User: The target is histidinol dehydrogenase from Alphaproteobacteria, possibly just one domain of it, and the binder is a nanobody. What is the site like?

Target: MFQLTSFEEIAGVTHGIEVLNPSLVARIRRAADQLNRHEIAAHLADAIIEAADAAHVRSFEEAQFGEASADAVVDCEYHDELAAAWSLVAAEHQLVSPDLLFGLDGLVH

Starting nanobody: DVQLQESGGGLVQAGGSLRLSCAASGSVSGIIIIGWWRQAPGKEREFVARITGRGRTKLADSVKGRFTISIDSAENTLALQMNRLKPEDTAVYYCFAFSDDYYWGQGTQVTVSS

Co-folded model of the target and the binder:
Amino acid sequence: MFQLTSFEEIAGVTHGIEVLNPSLVARIRRAADQLNRHEIAAHLADAIIEAADAAHVRSFEEAQFGEASADAVVDCEYHDELAAAWSLVAAEHQLVSPDLLFGLDGLVH
Amino acid sequence: DVQLQESGGGLVQAGGSLRLSCAASGSVSGIIIIGWWRQAPGKEREFVARITGRGRTKLADSVKGRFTISIDSAENTLALQMNRLKPEDTAVYYCFAFSDDYYWGQGTQVTVSS
């Protein structure tokens, strides 16, 4: 079974949605119009995993070298933006409802 | 603005191998993700494998260790090497690309007989 991240993580990822690149959001909305809910969820999960991996690489470089390389920073920003945009669109398709993440009656059910 | 053409499908006995190809043309420089979905009769489309524009690969758990995804950038061709095929792998395999929009190929049938 495909498991999305926690509601707090989804909400945190979407925090800066109003500043997202409108062109990117439009592209992802068009993609979602051609996809079913499971396919959208798969893309969201992939985007979140890639963002987490990029963040891990950035943190590793900061720990080892005192700062992250420009490539690691750009990679992080790129994947964070993709994850946020897919999160917005997934929410529009009701894929990340609190009931789905926390049970039928909401939290910790 | 991206065109995708699959090839390489067919009938194969269980345990056999096939190599699918997807030729990409048009505005290929903007591709964020390119890969494969499959759809068996009466089922939803199922993710198989993808490569990102930054070169990261991912395969579905059901095909890990049996399938390999690669790109020939000189020919703009995506390939899926499918080994140790099982009857459960029988499906129409669709190449997809997400760039300025989401693009699908026409599909190529893979049939694995027991």

Model: It is mostly helical, with an acidic stretch (D46, E50, D53, D75) and hydrophobic residues such as A31, L35 and L82. Numbering is sequential along each chain, not by an antibody scheme. All structures and effects on binding here are computed predictions, not measurements.

User: Call the best design so far the template. What's the nanobody edit K58R likely to do to binding?

Model: Likely enhance it greatly. In CDR2, K58 forms a salt bridge with target D46. Arginine keeps that, adds E50 and D53, and lies against I49, perhaps because its broad tip spans this patch better than lysine's. K58R enters the template.

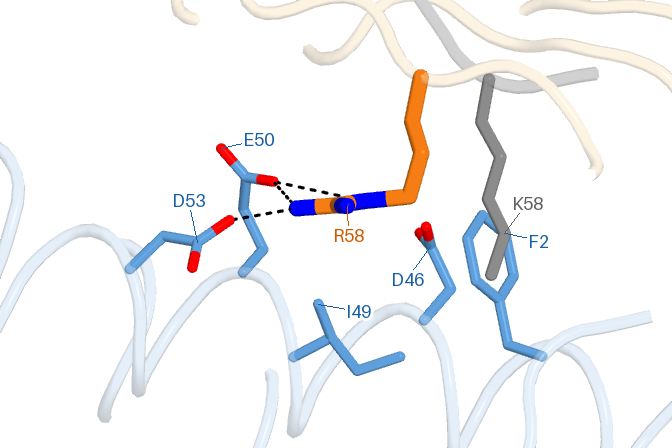
K58R near target D46, I49, E50 and D53, with the old side chain gray, the new one orange and target residues blue. In every panel, a dashed line is a polar contact in that particular model; the text follows the consensus of the predictions, so the two can differ.

User: State whether V28I is favourable or unfavourable for binding.

Model: Neither; it is predicted to be neutral. This CDR1 position makes no lasting target contact with either side chain, and the template keeps valine.

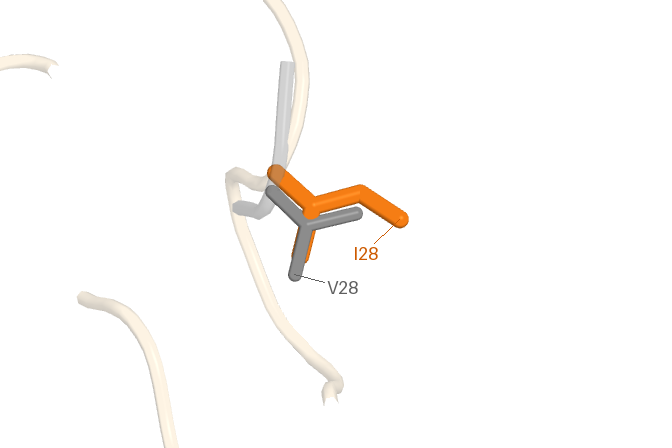
V28I, with no target residue near enough to draw.

User: True or false: relative to the template, Y102E would favour binding.

Model: False; predicted binding is far weaker. Y102 in CDR3 rests on target A31, L35 and H43, hydrogen-bonding to H43 and, through its backbone, to Q34. The mutant cannot be placed reliably, probably because a charged glutamate is a poor substitute for a ring on this largely nonpolar patch.

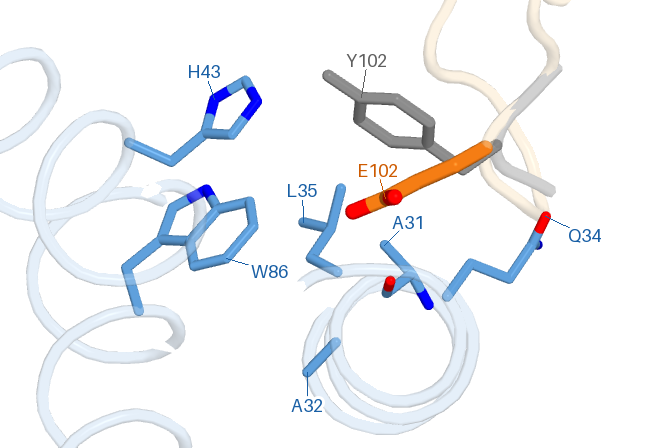
Y102E laid onto the template's pose, near target A31, Q34, L35 and H43.

User: Does the R58Y mutant still hold onto the target as well as before?

Model: No, it is expected to hold on far less well. Tyrosine cannot form arginine's salt bridges to target D46, E50 and D53, though with no dependable pose the cause is uncertain.

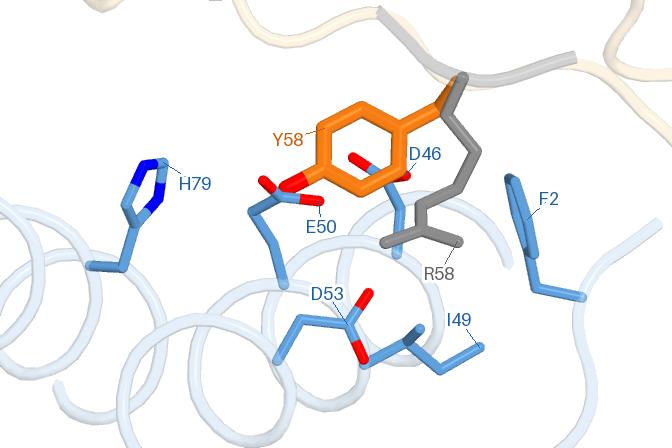
R58Y laid onto the template's pose, near target D46, I49, E50 and D53.

User: What's R58S likely to do to binding?

Model: Likely diminish it sharply, and no convincing complex emerges. Serine is probably too short to replace either the salt bridges or the packing against target I49.

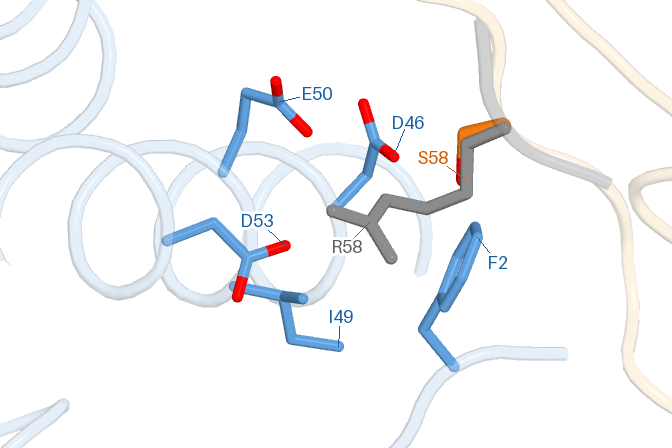
R58S laid onto the template's pose, near target D46, I49, E50 and D53.

User: Is R56N favourable or unfavourable?

Model: Unfavourable, by prediction. R56 in CDR2 pairs with target E50 and D75 and leans on H79. Asparagine manages only a hydrogen bond to E50, the pose shifts, and binder R54 leaves target Y78. Reach and positive charge both seem useful here.

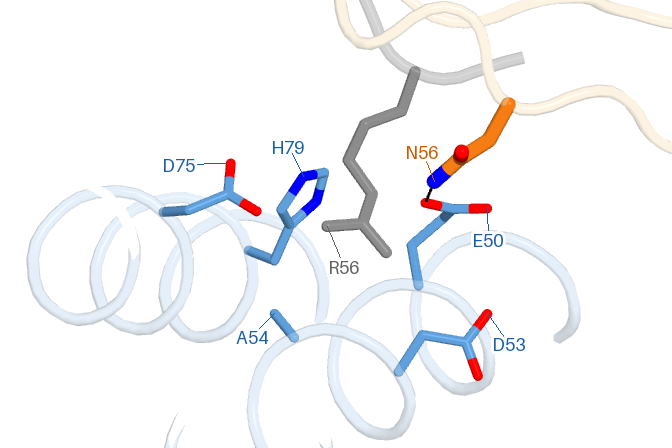
R56N near target E50, D53, D75 and H79.

User: True or false: R54A would favour binding.

Model: False; it is predicted to weaken binding. R54 in CDR2 forms salt bridges with target D71 and D75 and sits against Y78, whereas alanine has no stable contact. Binder R58 also loses its bridges to E50 and D53, so a larger side chain at 54 may help steady the loop.

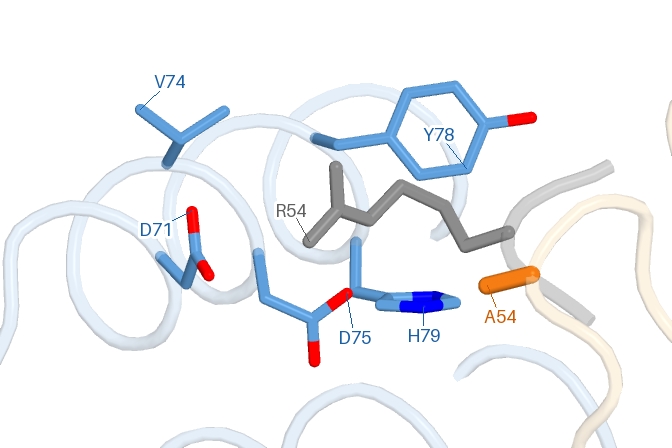
R54A near target D71, V74, D75 and Y78.

User: Does the F98L mutant hold on as well as the template?

Model: Yes, and even better, as modelled. F98 in CDR3 touches target R27, I28, A31 and W86, while leucine keeps only W86. Elsewhere, binder I32 gains a backbone hydrogen bond to target Y78, and binder R54 and W104 meet target V74 and E39, respectively. The smaller side chain may let its neighbours settle closer. F98L joins K58R in the template.

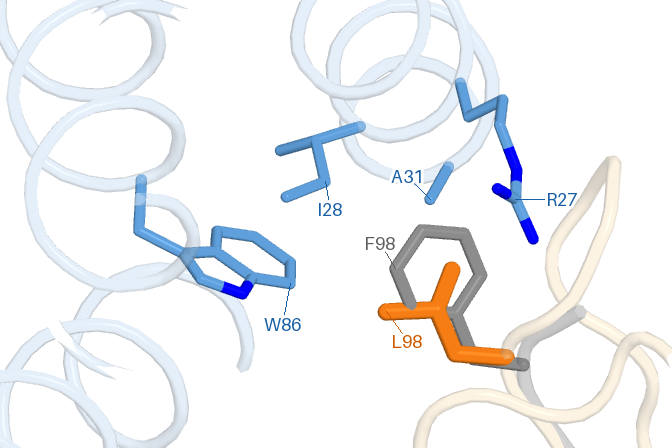
F98L near target R27, I28, A31 and W86.

User: What's I32L likely to do to binding?

Model: Likely nothing. In CDR1, leucine preserves isoleucine's contact with target R27 and its backbone hydrogen bond to Y78, giving up L82 at no apparent cost. The template keeps I32.

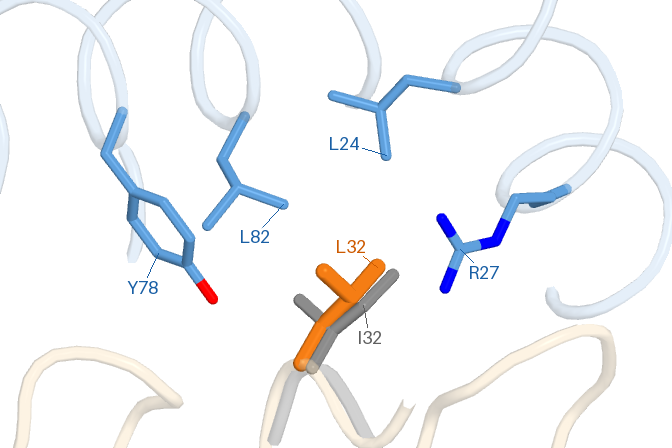
I32L near target L24, R27, Y78 and L82.

User: State whether R58Y is favourable or unfavourable now that the template carries F98L.

Model: Strongly unfavourable in the prediction. This time the tyrosine can be placed, lying against target D46 and I49, but arginine's salt bridges are gone. Binder I32 also loses target L82, and binder R54 loses V74, suggesting that the disturbance spreads.

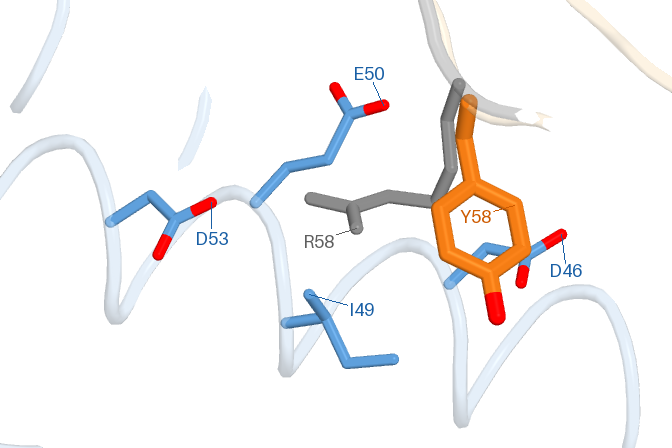
R58Y near target D46, I49, E50 and D53.

User: True or false: I32P+L98A would favour binding.

Model: False; computed binding falls steeply, with no trustworthy pose. In the template, I32 contacts target R27, Y78 and L82, and L98 contacts W86. Proline may distort CDR1 and alanine may leave a gap, but their effects cannot be separated.

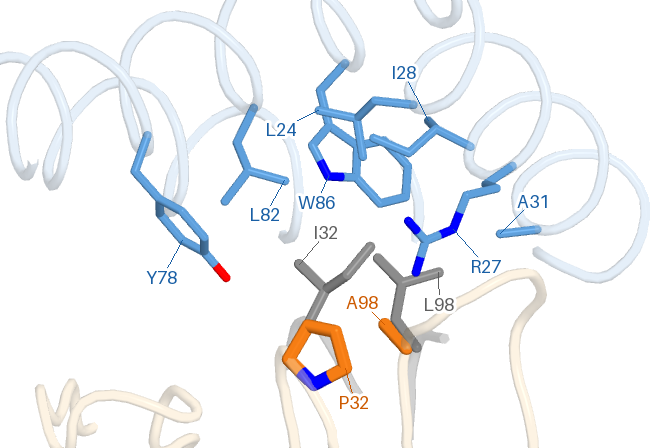
I32P+L98A laid onto the template's pose, near target R27, Y78, L82 and W86.

User: Does R50G+F96G still hold onto the target as well?

Model: No, its predicted hold is far weaker, and its placement is unresolved. The glycines remove the salt bridges from R50 in CDR2 to target D46 and E50, and the ring that F96 in CDR3 sets against target H43. They may also loosen the backbone. Either edit could be responsible.

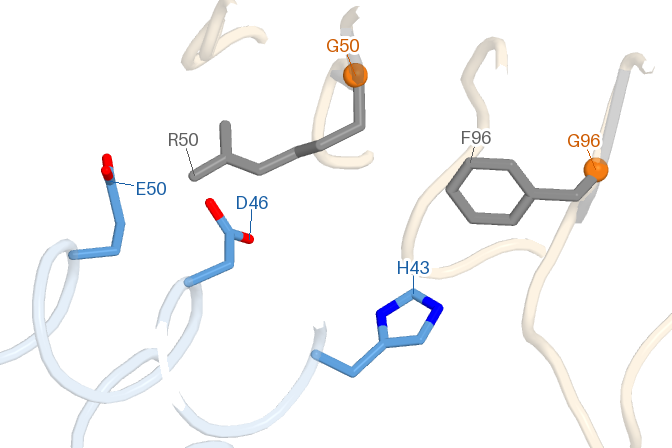
R50G+F96G laid onto the template's pose, near target H43, D46 and E50.

User: What's R58W likely to do to binding?

Model: Likely very little. Tryptophan loses arginine's salt bridges and only grazes target D46, while binder F47 gains target H43 and binder R56 pairs with D53. Those gains may compensate, but the contacts don't fully explain why tryptophan is tolerated and tyrosine is not. The template keeps R58.

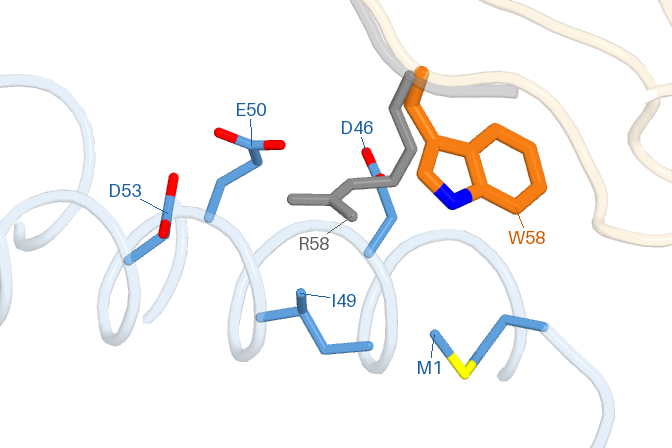
R58W near target D46, I49, E50 and D53.

User: Is F96L favourable or unfavourable?

Model: It is predicted to be very unfavourable. F96 lies against target H43, and with leucine no reliable arrangement is found. A flat aromatic face plausibly suits that histidine better than a branched side chain does.

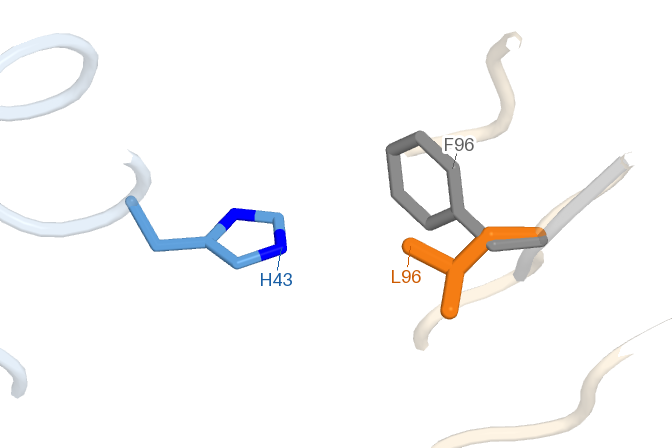
F96L laid onto the template's pose, near target H43.

User: True or false: D101E would favour binding.

Model: False; binding is expected to be about the same. D101 in CDR3 hydrogen-bonds to target Q34, while the longer glutamate just brushes R30 and Q34. That bond seems to matter little, and the template is unchanged.

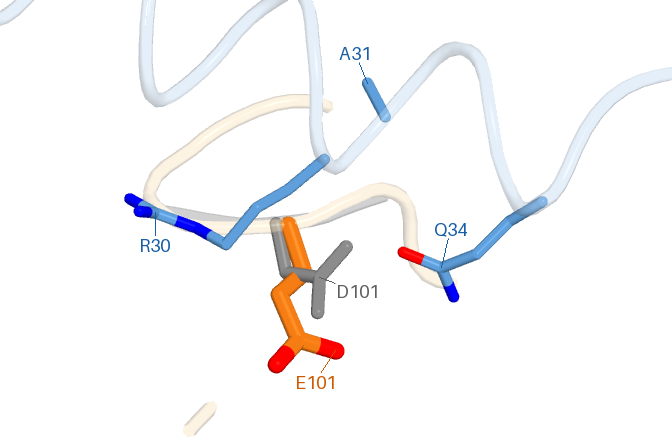
D101E near target R30, A31 and Q34.

User: Does V28I+R54L hold on as well as the template?

Model: Yes, and it is predicted to hold on better. L54 gives up the salt bridges to target D71 and D75, keeps V74 and Y78, and adds F7 and H79. Hydrophobic bulk, which alanine lacks, may stand in for charge. Position 28, previously free, now makes backbone hydrogen bonds with target M1 and Q3, as paired strands do, although binder L98 loses target W86. V28I alone is neutral on an earlier template and R54L is not tried alone, so the gain belongs to the pair. Both are carried forward.

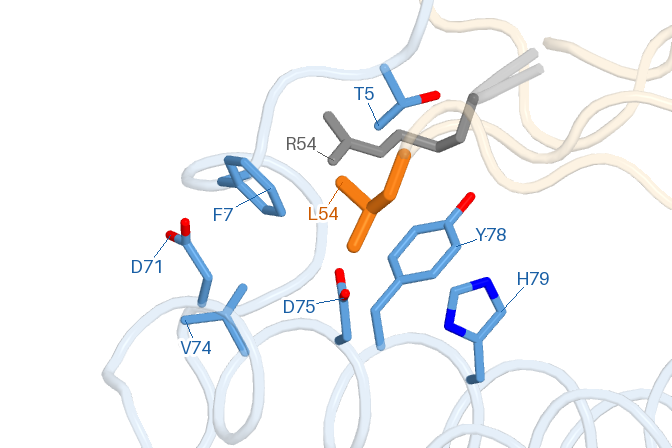
R54L near target F7, V74, Y78 and H79.

User: Which design is best overall?

Model: V28I+R54L+K58R+F98L, which has a confidently modelled interface and is predicted to bind far better than the start.

Its sequence: DVQLQESGGGLVQAGGSLRLSCAASGSISGIIIIGWWRQAPGKEREFVARITGLGRTRLADSVKGRFTISIDSAENTLALQMNRLKPEDTAVYYCFALSDDYYWGQGTQVTVSS

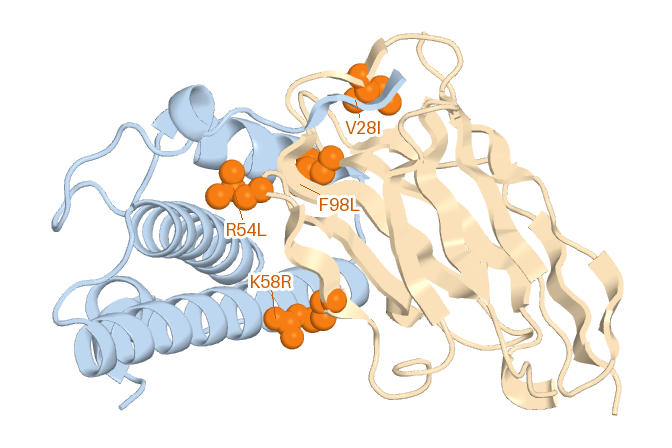
The whole final complex, with the target pale blue, the binder pale orange and side chains that differ from the start as orange spheres.

User: What does this target want from a binder?

Model: The predictions favour CDR2 arginines at 56 and 58 facing the target's acidic stretch, and probably at 50, although that position is only changed in a pair. They also favour aromatic rings at binder 96 and 102 around target H43, with Y102 covering A31 and L35 as well. Leucine is preferred to phenylalanine at 98. Binder L54 and I28 are favoured together, with leucine against target F7, V74 and Y78, and CDR1 running along the target's N-terminal strand.

I32L, D101E and R58W are tolerated without predicted gain. The edits to avoid are tyrosine or serine at 58, asparagine at 56, alanine at 54, loss of the ring at 96 or 102, and the I32P+L98A pair.